# Nanobody design review: ribosome hibernation promoting factor

The target is ribosome hibernation promoting factor from a Rhodocyclaceae bacterium.

Target sequence: MQVRIQAHDFDLTPALRDHVTQRVRFAMTRYRDHVHRVDVRLSDENGPRGGVDKRCRLHLRVGGLPDIVVDDTELDLYAAVTRSAERAERALGRQIRRSRSTPSQRLRDWPTETEAGTAEHA

Starting nanobody, numbered sequentially along the chain: EVQLVESGGGLVQAGGSLRLSCAASGFTFSLSDMGWYRQAPGKQRVVVASISSDGSTSYPDSVKGRFTISRDNAKNTVYLQMNSLKPEDTAVYYCAKKVDTGSPELHWGQGTQVTVSS

Predicted complex (target, then binder):
Amino acid sequence: MQVRIQAHDFDLTPALRDHVTQRVRFAMTRYRDHVHRVDVRLSDENGPRGGVDKRCRLHLRVGGLPDIVVDDTELDLYAAVTRSAERAERALGRQIRRSRSTPSQRLRDWPTETEAGTAEHA
Amino acid sequence: EVQLVESGGGLVQAGGSLRLSCAASGFTFSLSDMGWYRQAPGKQRVVVASISSDGSTSYPDSVKGRFTISRDNAKNTVYLQMNSLKPEDTAVYYCAKKVDTGSPELHWGQGTQVTVSS
Repeated sequence: MQVRIQAHDFDLTPALRDHVTQRVRFAMTRYRDHVHRVDVRLSDENGPRGGVDKRCRLHLRVGGLPDIVVDDTELDLYAAVTRSAERAERALGRQIRRSRSTPSQRLRDWPTETEAGTAEHA
Repeated sequence: EVQLVESGGGLVQAGGSLRLSCAASGFTFSLSDMGWYRQAPGKQRVVVASISSDGSTSYPDSVKGRFTISRDNAKNTVYLQMNSLKPEDTAVYYCAKKVDTGSPELHWGQGTQVTVSS
């Protein structure tokens, strides 16, 4: 599994690079044979002026399955990396399960209004 | 910011056709699963069509053969072609996007009204 990291508007220190790489590899451990590449894009949406929003975008290239993209914004960059990696692992697990399902089962993955969550802090 | 904007709704006679559009922005459209929901008066929103990022489609029996979902990744647009419309199809139609692949969480559009007269 290849991990590629880009940082926008701040320095990608060796310590940050190693942390991000290790966190991503750890989160994908269950499915590492499915994931060929993870592209990580880090950004600071508000900069040093406050309202600090640290954004992490993960793009997974998955063997024989559609790519997965997750995008998370937190006050803390390490939290953004951790949460996006956890969301990506869950999404990958769901996609693997879906690849084994029938069309009627796939339609059930679209909940009714009562069952659907609303993305409030996306 | 995720934005979904529906259009193409209106009043149509039973047996007629309408094509709905959903303009999408703020996310990687080509990798996202999209759906159409409808909400009839006094009822919950229910799915009437879905299309995955790989183009696979699904429909409930109530609309199968009459409704067709499609996508144009170059225009970041999802369509719902509705043929052989019935008064029972009268509803507000919503475009929906999964927050993450396979997630129960959805982003919604504002909706477009479809009214089918008998």

All structures and binding outcomes here are computational predictions, and none has been measured.

## Mutant 1

L31F, D33E and L106D together are predicted to bind more weakly than the starting design, which remains the template. In the binder, Leu31 (CDR1) packs against target His59 and Asp67, Asp33 (CDR1) forms a salt bridge with target Arg98, and Leu106 (CDR3) lies against target Trp110 and Ala116. The mutant has no reliable pose. A charge beside Trp110 may be costly, but any of the three could be responsible.

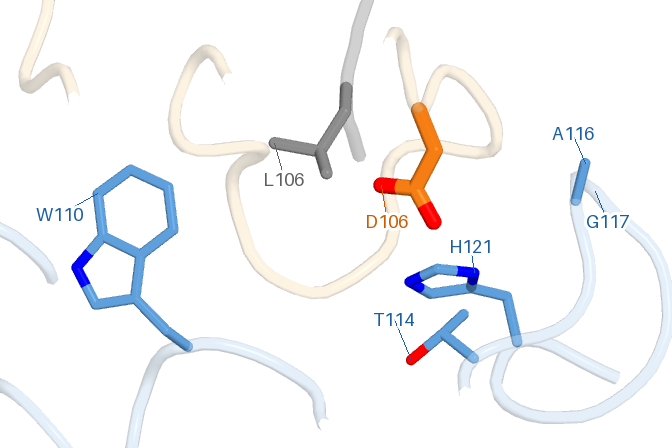
L106D near target Trp110 and Ala116, with the old side chain gray, the new one orange and target residues blue. Throughout, dashed lines are the polar contacts of just the one model drawn; the text follows the consensus of the predictions, so the two can differ.

## Mutant 2

With S53L, D54V and D100W, predicted affinity falls. The two CDR2 positions have little contact with the target, whereas CDR3 Asp100 pairs with target Arg87. The new contacts are uncertain, but tryptophan cannot keep that salt bridge, which is a plausible cause.

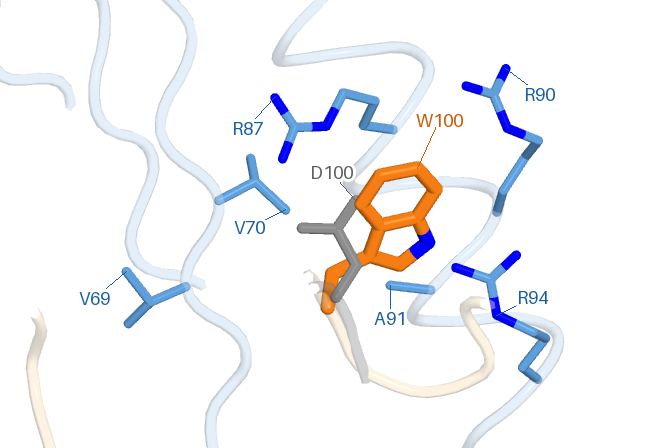
D100W overlaid on the template pose, near target Arg87 and Arg94.

## Mutant 3

Combining T28I, D54G and P104G is expected to hurt. Isoleucine lacks the hydroxyl of CDR1 Thr28, which hydrogen-bonds to target Arg57. CDR3 Pro104 makes a backbone hydrogen bond with target Gly117, and glycine may loosen the loop there. No dependable pose is available to check either idea.

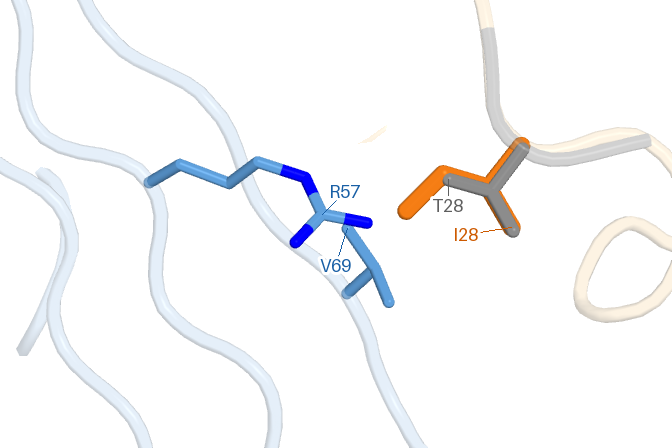
T28I overlaid on the template pose, near target Arg57 and Val69.

## Mutant 4

H107F makes the nanobody less likely to bind, by the model. CDR3 His107 rests against target Ala119. Phenylalanine might seem to suit that nonpolar neighbor, yet the mutant cannot be placed with confidence, and the contacts do not explain the loss.

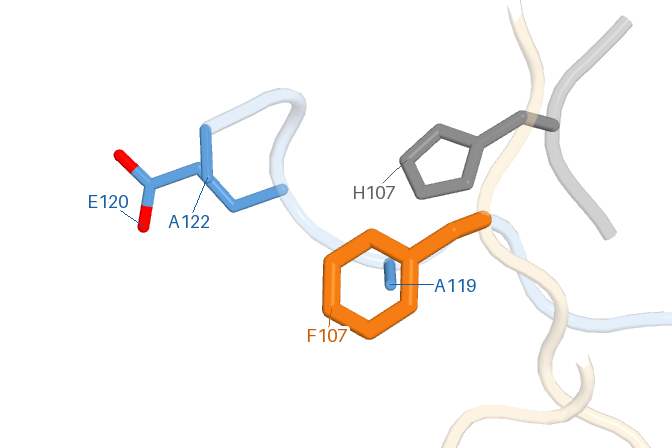
H107F beside target Ala119, Glu120 and Ala122.

## Mutant 5

K98R, S103T and E105R, all in CDR3, lower predicted affinity. Binder Lys98 lies against target Trp110 and hydrogen-bonds to the backbone of target Asp109, while binder Glu105 contacts target Gly117. Reversing the charge at 105 may be unfavorable near an arginine-rich site, but the pose is unresolved and the effects are not separated here.

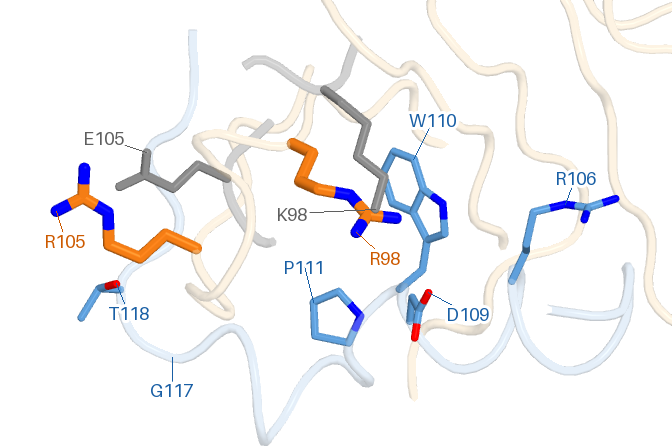
K98R and E105R with target Asp109, Trp110 and Gly117.

## Mutant 6

The S103N mutant is predicted to bind more weakly. CDR3 Ser103 only grazes target Arg94, and the asparagine has no trustworthy placement, so the contacts offer no clear reason.

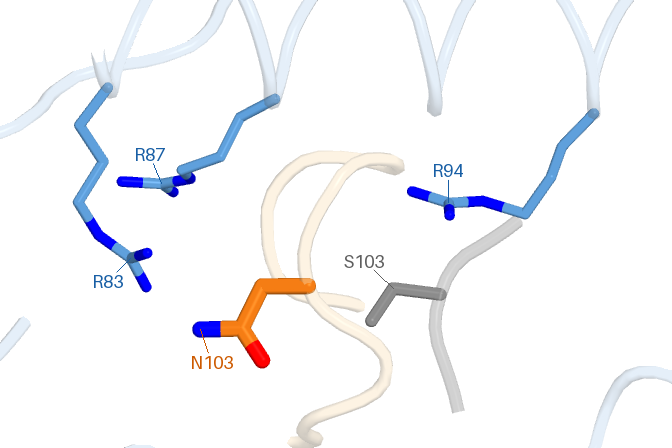
S103N overlaid on the template pose, near target Arg83, Arg87 and Arg94.

## Mutant 7

G35F is expected to hurt binding. CDR1 Gly35 sits just within reach of target Trp110. The mutant's geometry is uncertain, but a phenyl ring may take up space that the target's indole needs.

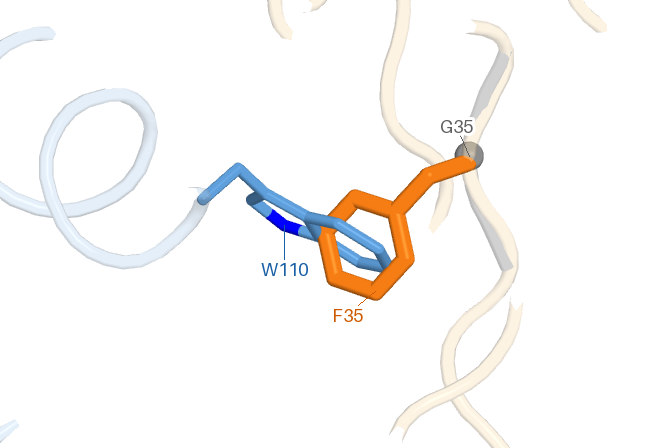
G35F overlaid on the template pose, beside target Trp110.

## Mutant 8

With K98V in CDR3, predicted affinity drops. The binder's long lysine side chain reaches both target Trp110 and the backbone of target Asp109. Valine is short and has no side-chain hydrogen-bond donor, so it probably cannot fill that role, though no firm pose confirms this.

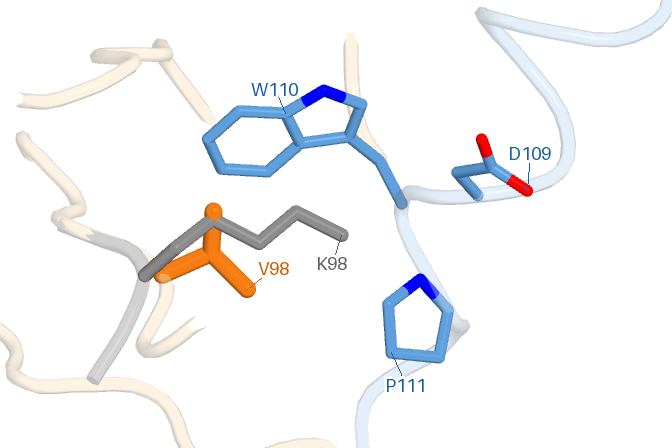
K98V overlaid on the template pose, near target Asp109 and Trp110.

## Mutant 9

L31I is predicted to weaken binding. CDR1 Leu31 fits against target His59 and Asp67. Isoleucine is similarly hydrophobic but branches nearer the backbone, which suggests that shape matters here. Its own contacts are undetermined.

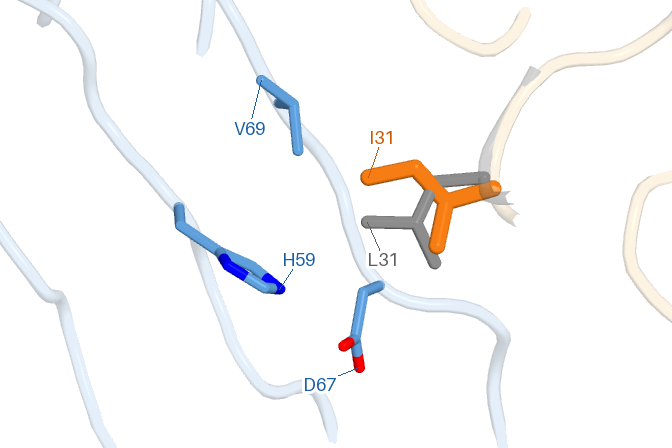
L31I beside target His59, Asp67 and Val69.

## Mutant 10

S50F, G102Y and S103D leave the design less likely to bind, by the model. CDR2 Ser50 touches target Trp110, and the backbone of CDR3 Gly102 hydrogen-bonds to target Arg94. Aromatic rings could crowd either spot, but the complex is poorly defined and no single substitution can be blamed.

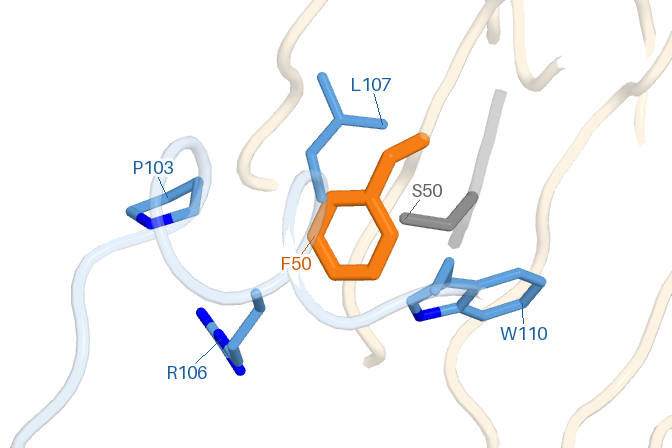
S50F near target Leu107 and Trp110.

## Mutant 11

T28Q, S53W and S56E are jointly expected to hurt. Binder Thr28 hydrogen-bonds to target Arg57, while CDR2 Ser53 and Ser56 brush target Pro66 and Arg106, respectively. Glutamate could in principle pair with Arg106, but no reliable pose supports that. A disturbed bond at 28 or excess bulk at 53 may account for the loss.

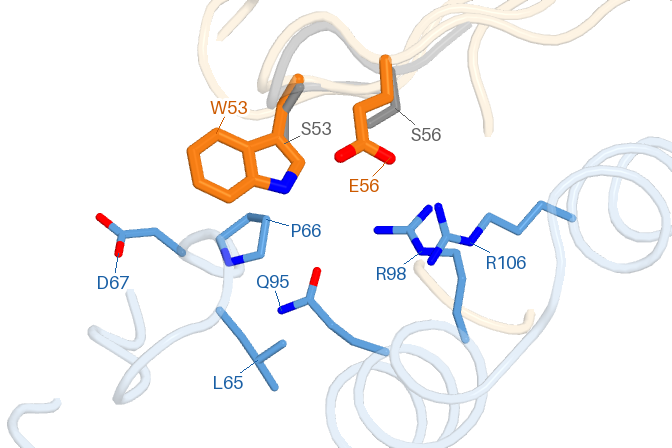
S53W and S56E overlaid on the template pose, near target Pro66 and Arg106.

## Mutant 12

L31N lowers predicted affinity. Asparagine is close to leucine in size but polar, and it may pack less well against target His59 and Asp67. Its placement is unclear, but with L31I the result suggests that this CDR1 position prefers leucine's shape and nonpolar surface.

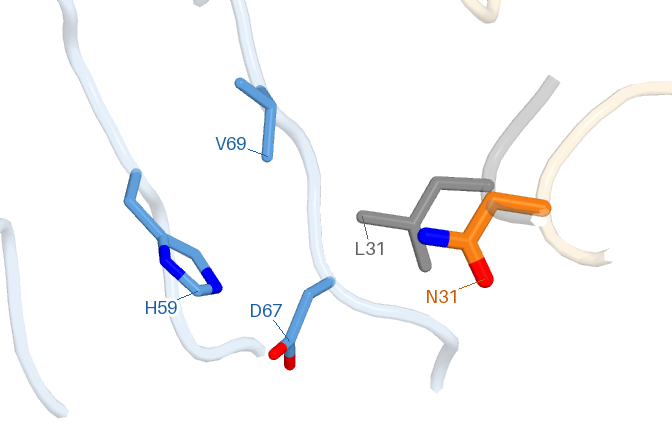
L31N beside target His59, Asp67 and Val69.

## Mutant 13

The S58N mutant is predicted to bind more tightly and becomes the template. CDR2 Ser58 packs against target Leu107. Asparagine keeps that contact and also reaches target Pro103. The gain plausibly comes from a somewhat larger side chain covering more of this nonpolar helical surface, as no new hydrogen bond appears.

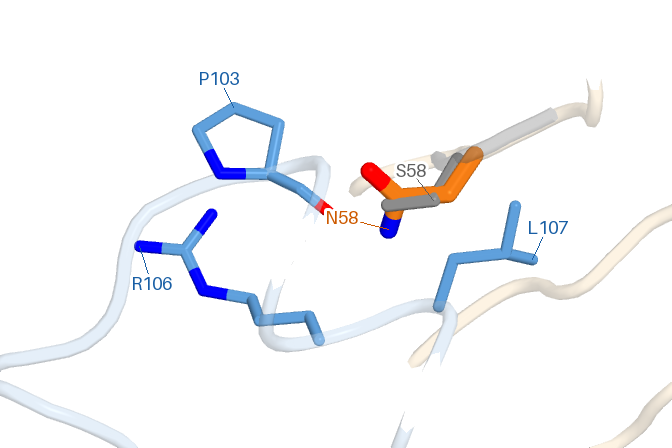
S58N beside target Pro103, Arg106 and Leu107.

## Mutant 14

With D100F, G102E and L106V in CDR3, predicted affinity falls sharply from the new template. Phenylalanine cannot replace the salt bridge from binder Asp100 to target Arg87, and valine has less reach than binder Leu106 toward target Trp110 and Ala116. Either could matter, as could lost glycine flexibility at 102, and the new contacts are unresolved.

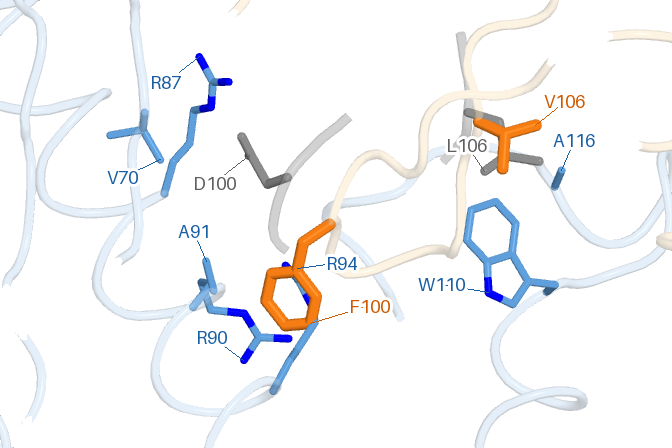
D100F and L106V overlaid on the template pose, near target Arg87, Trp110 and Ala116.

## Mutant 15

L106F alone is expected to hurt badly. CDR3 Leu106 nestles against target Trp110 and Ala116. The mutant has no convincing pose, and the larger, flat ring may fit poorly. Hydrophobicity alone appears insufficient here.

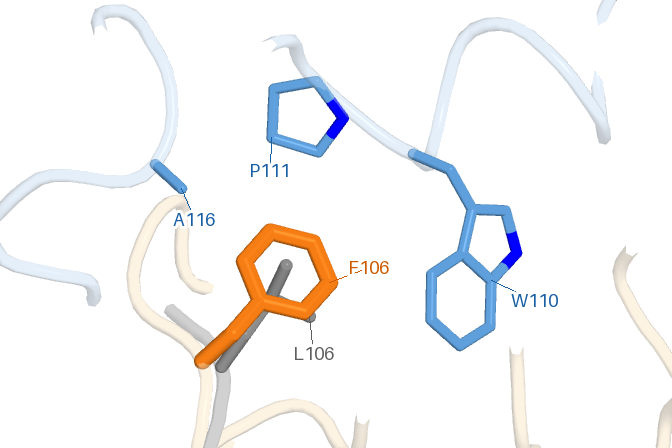
L106F overlaid on the template pose, near target Trp110, Pro111 and Ala116.

## Mutant 16

L31T, G35R and Y59F make binding far less likely, by the model. Binder Leu31 contacts target Asp67, while binder Gly35 and Tyr59 (CDR2) skim target Trp110 and Leu107, respectively. Earlier single substitutions cast suspicion on 31 and 35, and arginine may crowd Trp110, but the mutant's arrangement is uncertain.

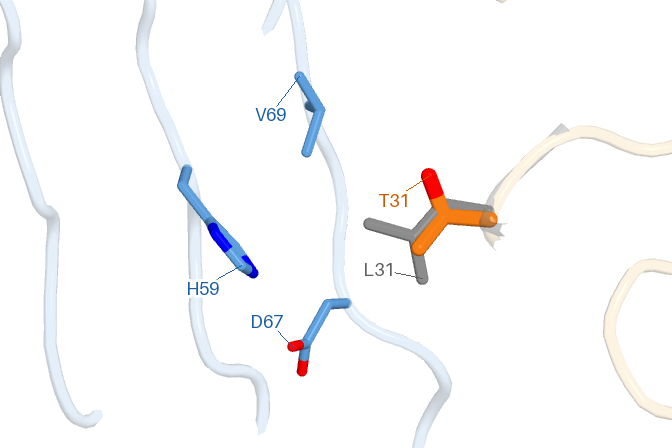
L31T overlaid on the template pose, near target His59, Asp67 and Val69.

## Mutant 17

The T28V mutant is predicted to bind much more weakly. Valine nearly matches CDR1 Thr28 in shape but has a methyl in place of the hydroxyl. Even without a settled pose, this points to the hydrogen bond with target Arg57, consistent with the losses in mutants carrying T28I and T28Q.

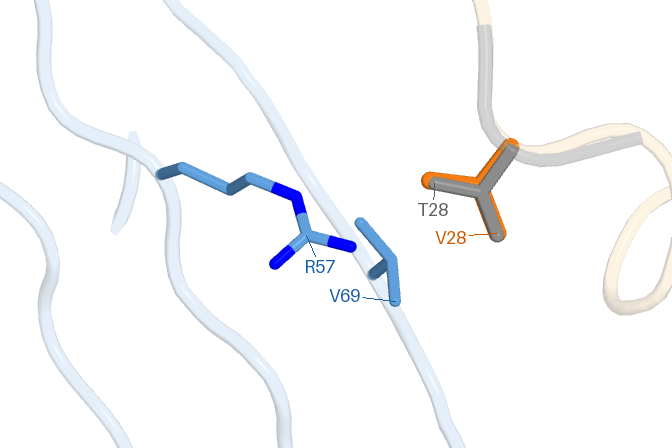
T28V overlaid on the template pose, near target Arg57 and Val69.

## Mutant 18

N58V, A96V and E105D together are expected to help, and all three enter the template. CDR2 Val58 keeps the contact with target Leu107 but gives up target Pro103. In CDR3, Val96 packs against target Trp110, which alanine hardly reaches, while Asp105 loses the glutamate's contact with target Ala119 and only skims target Gly117.

Elsewhere, binder Ser50 gains a hydrogen bond to target Trp110, and binder Val47 loses contact with target Leu107. A snugger fit around the indole is a reasonable explanation, but no substitution can be credited individually.

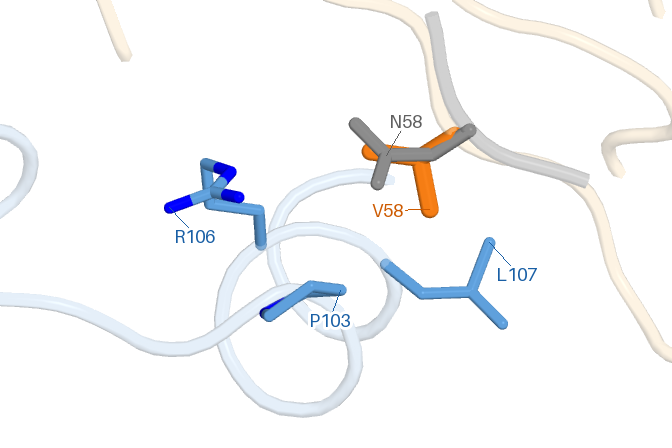
N58V beside target Pro103, Arg106 and Leu107.

## Mutant 19

With K98R, predicted affinity rises greatly, and the mutant becomes the template. This CDR3 arginine still packs against target Trp110, but it loses the lysine's hydrogen bond to the backbone of target Asp109 and lies near the like charge of the target's own Arg98. Those contacts do not explain the gain.

The benefit may be indirect, since binder Arg45 gains a backbone hydrogen bond to target Glu113 and binder Leu106 gains contact with target Pro111. K98R is also in mutant 5, so that loss presumably reflects its companion substitutions or the earlier template.

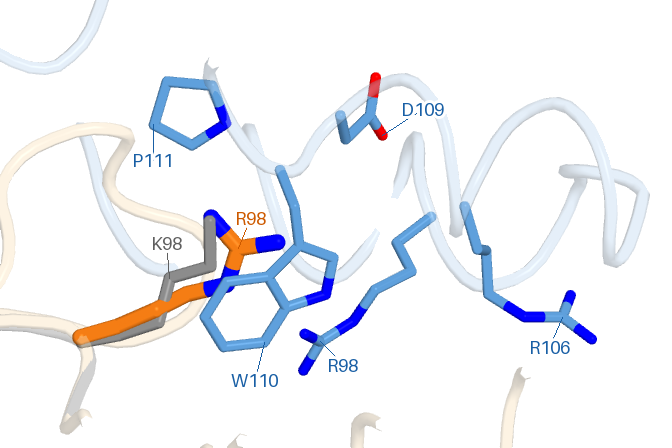
Binder K98R with target Arg98, Asp109, Trp110 and Pro111.

## The resulting design

Mutant 19 is the best overall and is predicted to bind far more tightly than the starting nanobody. Relative to the start, it carries S58V, A96V, K98R and E105D.

Final sequence: EVQLVESGGGLVQAGGSLRLSCAASGFTFSLSDMGWYRQAPGKQRVVVASISSDGSTVYPDSVKGRFTISRDNAKNTVYLQMNSLKPEDTAVYYCVKRVDTGSPDLHWGQGTQVTVSS

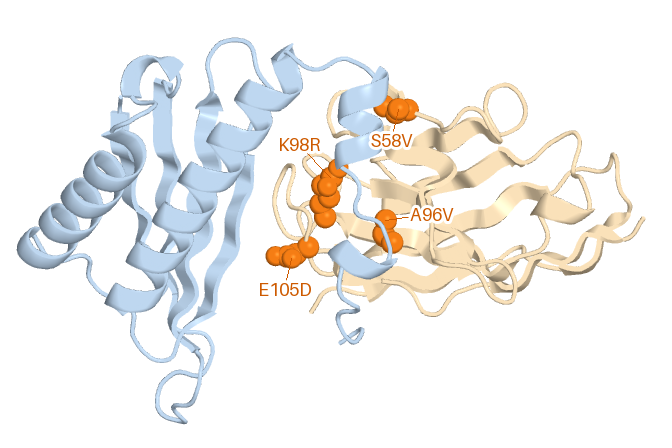
The final complex, with the target pale blue, the binder pale orange and side chains that differ from the start as orange spheres.

## What this target wants from a binder

The predictions favor a close, largely nonpolar fit around target Trp110, supplied by binder Asp33, Tyr37, Val47, Ser50, Val96, Arg98 and Leu106. They prefer leucine at binder position 106, glycine at 35 and a long, basic side chain at 98, with arginine ahead of lysine in the final context. Against target Leu107, binder Pro60 and a modestly sized residue at 58 provide packing, although Val58, like Val96, is supported only in combination.

The predictions also favor keeping the binder's polar anchors: the Thr28 hydroxyl for target Arg57, Asp33 for target Arg98 and Asp100 for target Arg87. The evidence is most direct for Thr28, because the aspartates are changed only alongside other residues. Binder Leu31, Ser103 and His107 are best retained, since each single substitution tried there lowers predicted affinity.

The clearest thing to avoid is added aromatic bulk, particularly beside target Trp110. Every mutant that introduces phenylalanine, tyrosine or tryptophan is predicted to bind more weakly, while the predicted gains come from small changes in side-chain size.